Q: The target is a DUF3303 domain-containing protein from Rhodospirillaceae: MKNFICVHEFKSESLQEKYFEAIRYFEDRSVSSIKDGKAHFLMNFNNGTESMKMFCWWEAVDADAIIEKLGEMNVFFETECIEMNNVFDTRTDQS

The starting nanobody, numbered sequentially like the target, is: QVQLVESGGGLVQAGGSLRLSCGASGTGGPILNMGWYRQASGKQRELVASINIIGDTKYADSVKGRFTISRDNAKNTVYLQMNSLKPEDTAVYYCKAVLIAWMTTVDYWGQGTQVTVSS

This is the structural model for those sequences.
């Protein structure tokens, strides 16, 4: 499994609005946490409707596995995934 | 709790018509994709028709021109109008709904409704 940073760019303002309306009803307790398979979603960074772009951190075998895992989500945005092999996280460097 | 309830199955003569309905409850929000799959005895479950959140449809080649999928978003209900039915359309028909889970999706399935087409 490799680390990817993915950029999702909404195809239109109308689809952006539909996306954020849809996730508004999603409960955080419902973790999409199955760690089997070829792609595993970790984090999303967004500014709501203030930005046409969102950024995600994925673990996956390759970028195609991420696109496949996104499935019906691909209706909302275009996705470019970039493999990122080095991570520095100050929260985990504490002794 | 998400529940999908199919209705409209039954026994019909070849050349006849049926209309399947699937109502979704407990979704809490919009459904990204709804569709119908079927499984004949001894065969794999196959896509019959689906419709996504923007209204794009997909059909199996074997049903094109005879079946029509439609969606009522206000009722969270999907319909399959099946015309010119053939004995080979005999199967259990399952409703599927695809819901959002942040950057991933979760599939939900109905219990299935039997369609039997006699010659």
């Amino acid at each position: 499994m490799k680390n990817f940073i993915c950029v999702h760019e909404f195809k239109s303002e109308s689809l952006q609005e539909k996306y954020f309306e849809a996730i508004r009803y999603f409960e955080d307790r419902s973790v999409s946490s199955i760690k089997d398979g070829k792609a595993h979603f970790l984090m999303n960074f967004n500014n709501g409707t203030e930005s046409m772009k969102m950024f995600c951190w994925w673990e996956a075998v390759d970028a195609d596995a991420i696109i496949e895992k996104l499935g019906e989500m691909n209706v909302f945005f275009e996705t470019e995934c970039i493999e990122m092999n080095n991570v520095f996280d100050t929260r985990t460097d504490q002794s | 709790q998400v529940q999908l309830v199919e209705s409209g199955g039954g026994l019909v003569q070849a050349g006849g018509s049926l209309r399947l309905s699937c109502g979704a409850s407990g979704t809490g929000g919009p459904i990204l994709n709804m569709g119908w799959y079927r499984q004949a005895s001894g065969k794999q479950r196959e896509l019959v028709a689906s419709i996504n959140i923007i209204g794009d449809t997909k059909y199996a080649d074997s049903v094109k021109g005879r079946f029509t999928i439609s969606r009522d978003n206000a009722k969270n209900t999907v319909y399959l109008q099946m015309n010119s039915l053939k004995p080979e359309d005999t199967a259990v028909y399952y409703c599927k709904a695809v819901l959002i889970a942040w950057m991933t999706t979760v599939d939900y399935w109905g219990q299935g409704t039997q369609v039997t087409v006699s010659s």

All structures and binding outcomes here are computed, not measured.

The first step swaps the binder's L to R at position 32 and I to W at 100. L32 touches target E72 and F76; I100 touches Y19, A22, I23 and M73. What is predicted for complex formation?

A: It is strongly disfavoured, and no reliable pose emerges. Charge or extra bulk may disrupt these largely hydrophobic contacts.

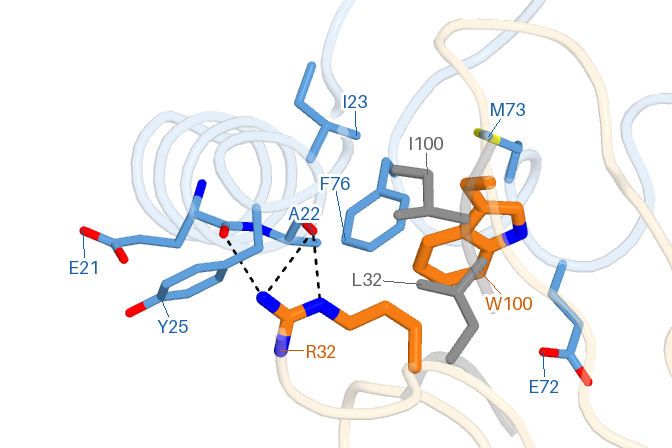
L32R and I100W near target A22, I23, E72 and F76, with old side chains gray, new ones orange and target residues blue. These views use one predicted model apiece and draw its polar contacts as dashes; the text counts only contacts that most of the models share.

Q: Suppose we swap I to F at 100 and T to S at 105, where threonine touches target M73. An upgrade?

A: More of a wash in predicted binding. F100 adds target F26 to isoleucine's contacts, while S105 has no stable partner, so the effects may cancel.

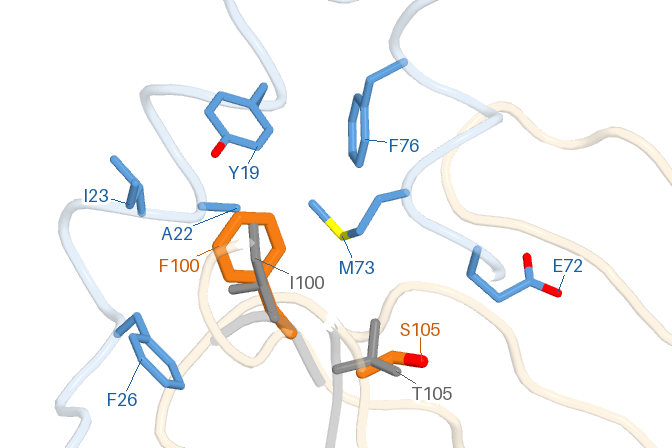
I100F and T105S near target Y19, F26 and M73.

Q: Take G to R at both 28 and 29, which graze target Y25, and T to S at 104, which touches W58 and K69. Is that worse than the parent sequence?

A: No, they're predicted to be comparable. R28 meets target Y25 and forms a salt bridge with E27, and R29 reaches F26. Losses may offset this: S104 leaves W58, and I100 leaves A22.

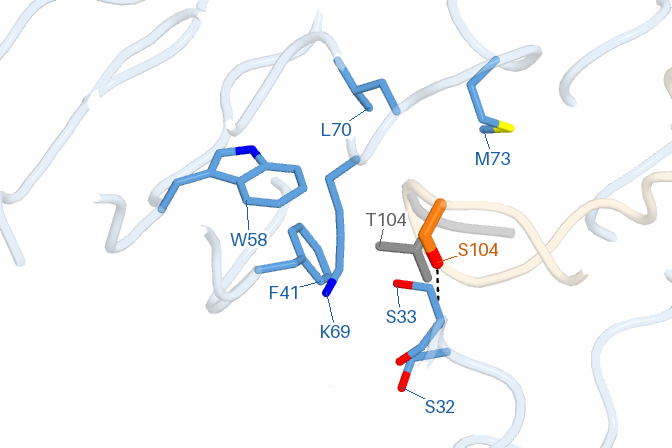
T104S near target W58 and K69.

Q: Predict the outcome of P to L at 30 and W to P at 102. P30 rests on target A22 and Y25, W102 on I23 and F26.

A: Complex formation is predicted to be heavily disfavoured. L30 loses Y25, P102 trades I23 for S32, and binder M103 leaves target F77. Moving prolines may reshape both loops.

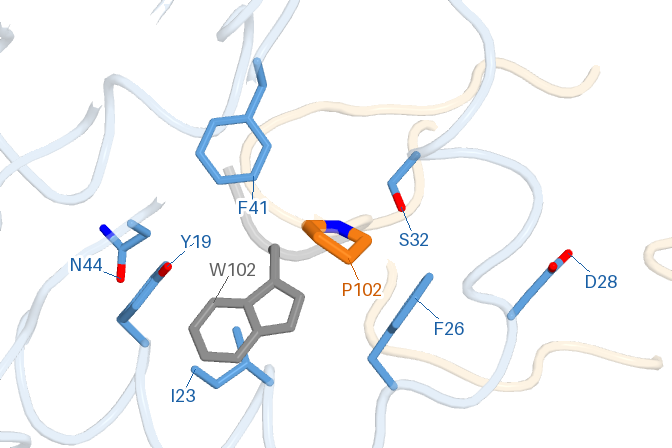
W102P near target I23, F26 and S32.

Q: Would G to D at 28, beside target Y25, be an upgrade alongside I to F at 100?

A: No, predicted binding is about level. D28 settles against Y25 and F100 again reaches F26, apparently to little benefit.

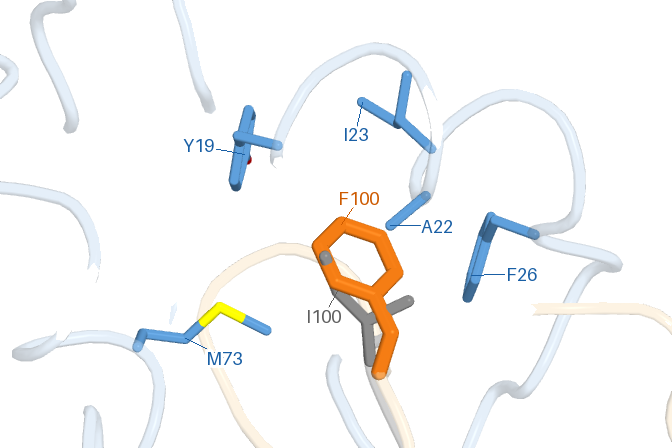
I100F near target I23, F26 and M73.

Q: Next are A to H at 101, which touches target F26, and M to Y at 103, which sits among H8, F41, N44, M54, C56, L70 and F77. Is this variant worse?

A: Yes, far worse in the predictions, with no dependable pose. That pocket may accept flexible methionine but not a rigid ring, though histidine could also be responsible.

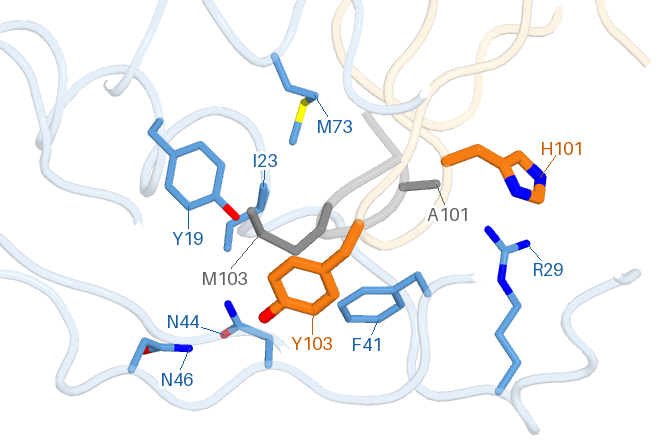
A101H and M103Y near target I23, F41 and N44.

Q: What about G to F at 29, I to D at 54 and I to L at 100? G29 skims target Y25, I54 touches V75, and I100 lies against Y19, A22, I23 and M73.

A: Complex formation is predicted to be disfavoured. F29 leans on Y25, L100 keeps isoleucine's partners, and D54 exchanges V75 for a salt bridge with K18. Binder residues 102, 104 and 105 each shed packing, which that charge pair may not repay.

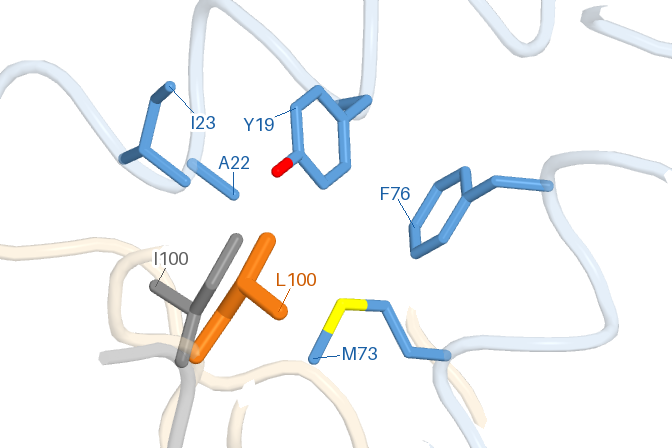
I100L near target Y19, I23 and M73.

Q: Suppose we swap W to F at 102, against target I23 and F26, and T to S at 105, against M73. An upgrade?

A: Yes, a predicted upgrade, and it becomes the parent sequence. F102 keeps both partners, adds F41 and N44, and makes a backbone hydrogen bond to Y19. S105 has no lasting contact. The smaller ring plausibly seats deeper, although this step doesn't isolate it.

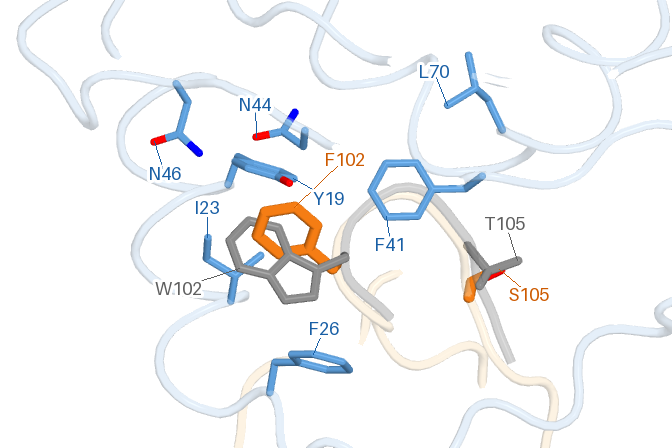
W102F and T105S near target Y19, F41 and N44.

Q: Now take G to N at 29, I to F at 100 and T to P at 104. G29 still grazes target Y25, I100 keeps its original partners, and T104 touches W58 and K69. Worse?

A: No, it's predicted to be better, and all three swaps carry forward. N29 hydrogen-bonds to the backbone of target E27 and D28, F100 adds F26, and P104 meets S32, F41 and K69. Binder S105 gains a backbone hydrogen bond with K69. Proline may steady CDR3, but the credit can't be divided.

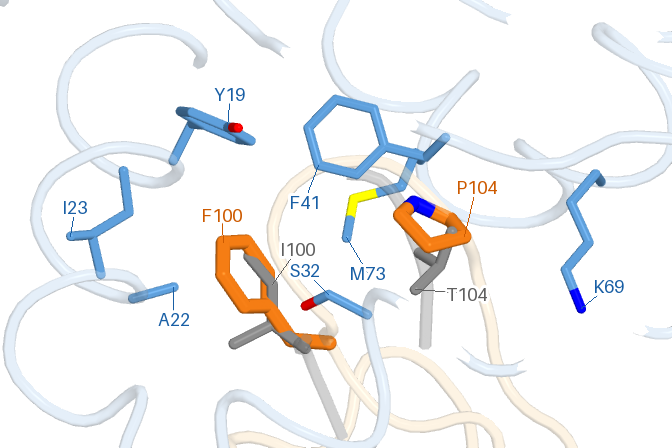
I100F and T104P near target F41, K69 and M73.

Q: Predict the outcome of I to L at 53, against target F76, with A to G at 101, which touches V31 and S32.

A: Complex formation is predicted to be essentially unaffected, so the parent sequence stays. L53 only brushes A22 and F76. G101 loses alanine's packing but retains its backbone hydrogen bond to S32, perhaps the part that matters.

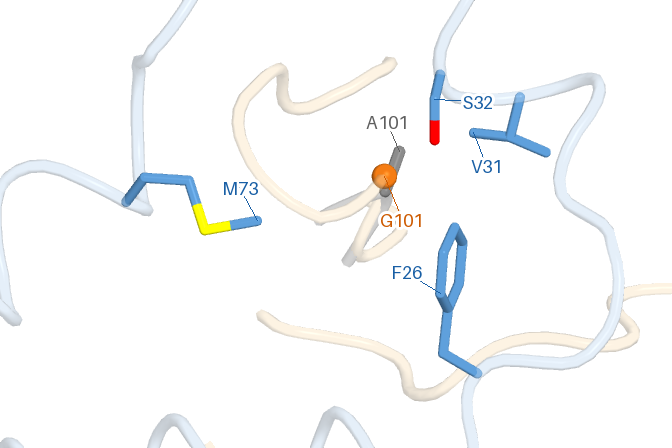
A101G near target V31 and S32.

Q: Would G to L at 28, L to F at 32 and I to L at 53 be an upgrade? G28 skims target Y25 and E27, L32 touches E72, M73 and F76, and I53 touches F76.

A: No, a predicted downgrade. L28 meets E27 and F32 keeps leucine's partners, but L53 holds no steady contact. The larger ring may crowd the binder's residue 53 away from target F76.

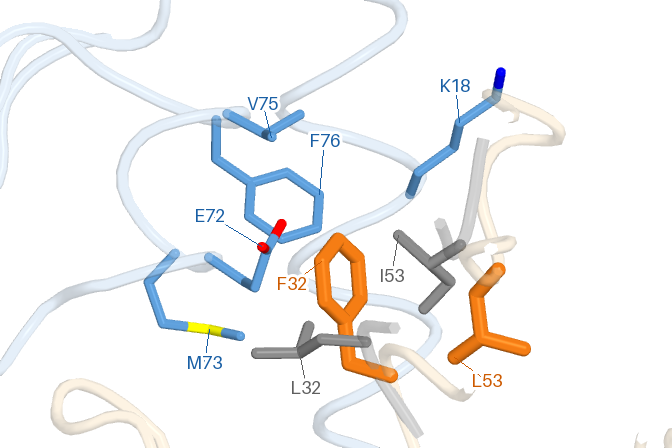
L32F and I53L near target E72, M73 and F76.

Q: Is F to M at 100 with F to P at 102 worse? Both rings touch target I23 and F26, with F100 also on Y19, A22 and M73, and F102 on F41 and N44.

A: Yes, it's predicted to be worse. M100 retains only Y19 and M73, and P102 only F26 and F41. The backbone hydrogen bonds from binder 101 and 102 vanish too, suggesting a less snugly seated loop.

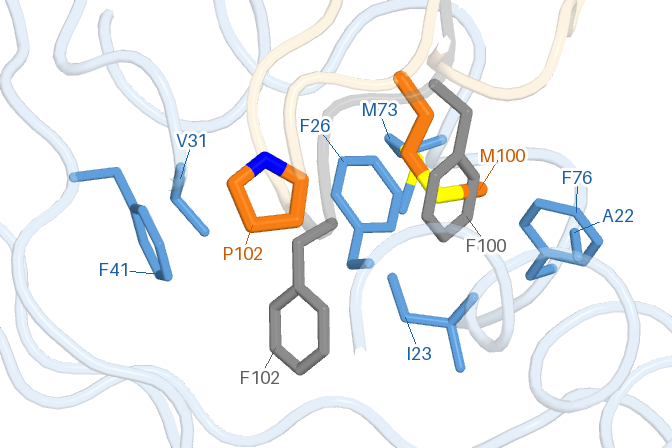
F100M and F102P near target I23, F26 and F41.

Q: What follows from N to S at 33, against target E72, with A to G at 101, against V31 and S32?

A: Complex formation is predicted to be favoured, making this the parent sequence. Binder S33 still touches E72, and G101 still bonds to target S32. Glycine brought no gain alongside L53, which hints at serine, but the contacts don't explain the improvement.

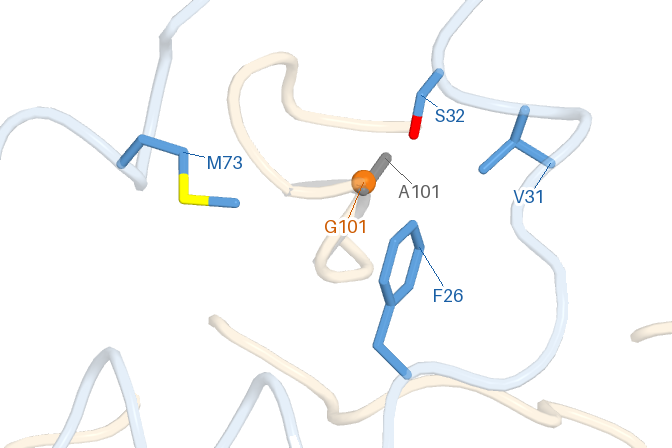
A101G near target F26, V31 and S32.

Q: Suppose we swap S to W at 33, beside target E72, and M to L at 103, in the pocket containing M54. An upgrade?

A: No, a large predicted downgrade. W33 still touches E72, but L103 misses M54, and binder G28 and S105 each lose a hydrogen bond. Branched leucine may fall short in the pocket, or tryptophan may displace the loops.

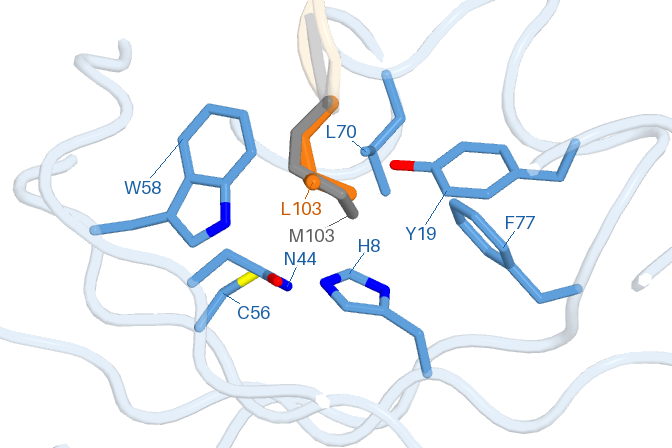
M103L near target H8, C56 and F77.

Q: Is L to P at 32 with I to L at 53 worse? Both old residues touch target F76, and L32 also covers E72 and M73.

A: Yes, far worse by prediction. P32 shifts to A22, L53 merely grazes K18, and binder G28 and N29 lose their hydrogen bonds to E27. Since L53 was tolerated earlier, proline distorting CDR1 is the likelier cause.

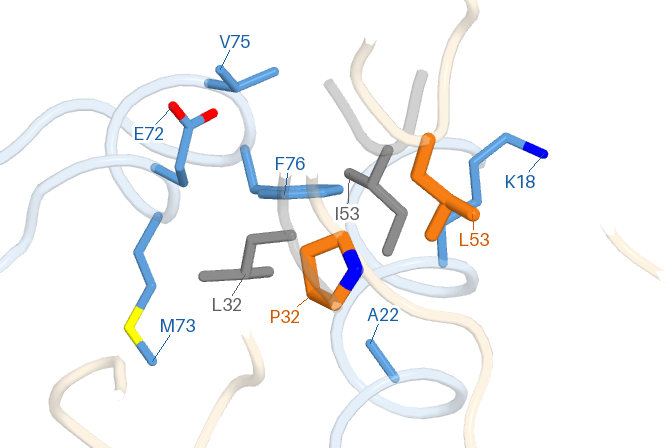
L32P and I53L near target A22, E72 and F76.

Q: Predict the outcome of I to V at 53, F to L at 100 and S to R at 105. I53 touches target F76, F100 spans Y19, A22, I23, F26 and M73, and S105 hydrogen-bonds to the backbone of K69, L70, E72 and M73.

A: Complex formation is predicted to be strongly disfavoured, with no trustworthy pose. Arginine probably can't fit where serine nestles against the backbone, though the shortened hydrophobic side chains may contribute.

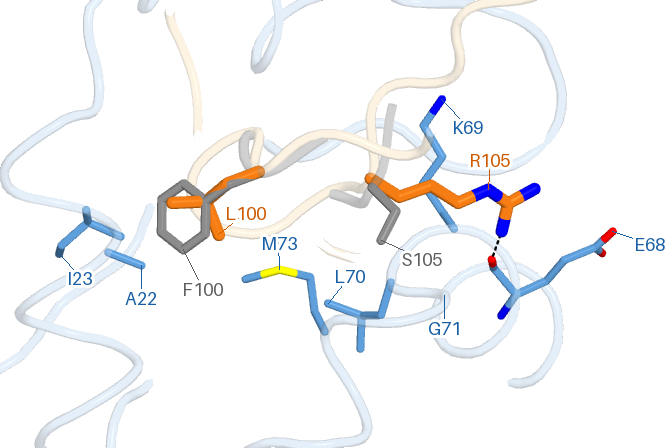
F100L and S105R near target I23, K69 and M73.

Q: Which design comes out best?

A: The one combining N29, S33, F100, G101, F102, P104 and S105. It has a confidently modelled interface and is predicted to bind far better than the start: QVQLVESGGGLVQAGGSLRLSCGASGTGNPILSMGWYRQASGKQRELVASINIIGDTKYADSVKGRFTISRDNAKNTVYLQMNSLKPEDTAVYYCKAVLFGFMPSVDYWGQGTQVTVSS

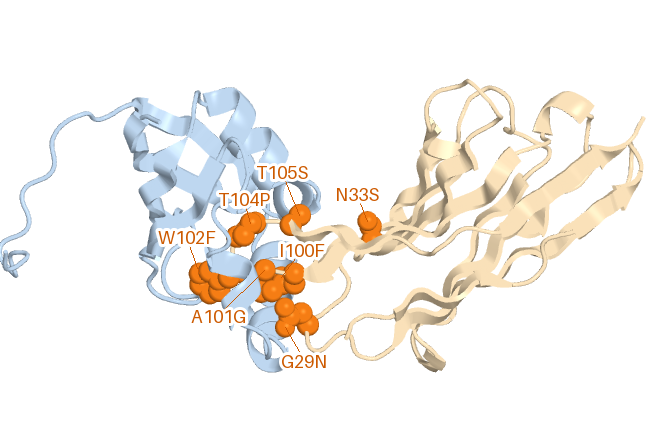
The final complex, target pale blue and binder pale orange, with side chains that differ from the start as orange spheres.

Q: What does this target want from a binder?

A: The predictions favor a hydrophobic CDR3: phenylalanines at 100 and 102 around target I23 and F26, and methionine at 103 in the pocket lined by F41, M54 and F77. Compact neighbours suit it, with glycine or alanine at 101, proline at 104 and serine at 105, where it can bond to the target's backbone.

Outside CDR3, they favor binder L32, I53 and I54 against target V75 and F76, P30 on Y25, N29 bonding to the E27 and D28 backbone, and a small serine at 33.

They discourage proline at 32 or 102, replacing M103, and bulky residues at 32, 33, 101 or 105, while variants with added salt bridges show no gain. Every step combines swaps, so these single-position preferences remain inferences.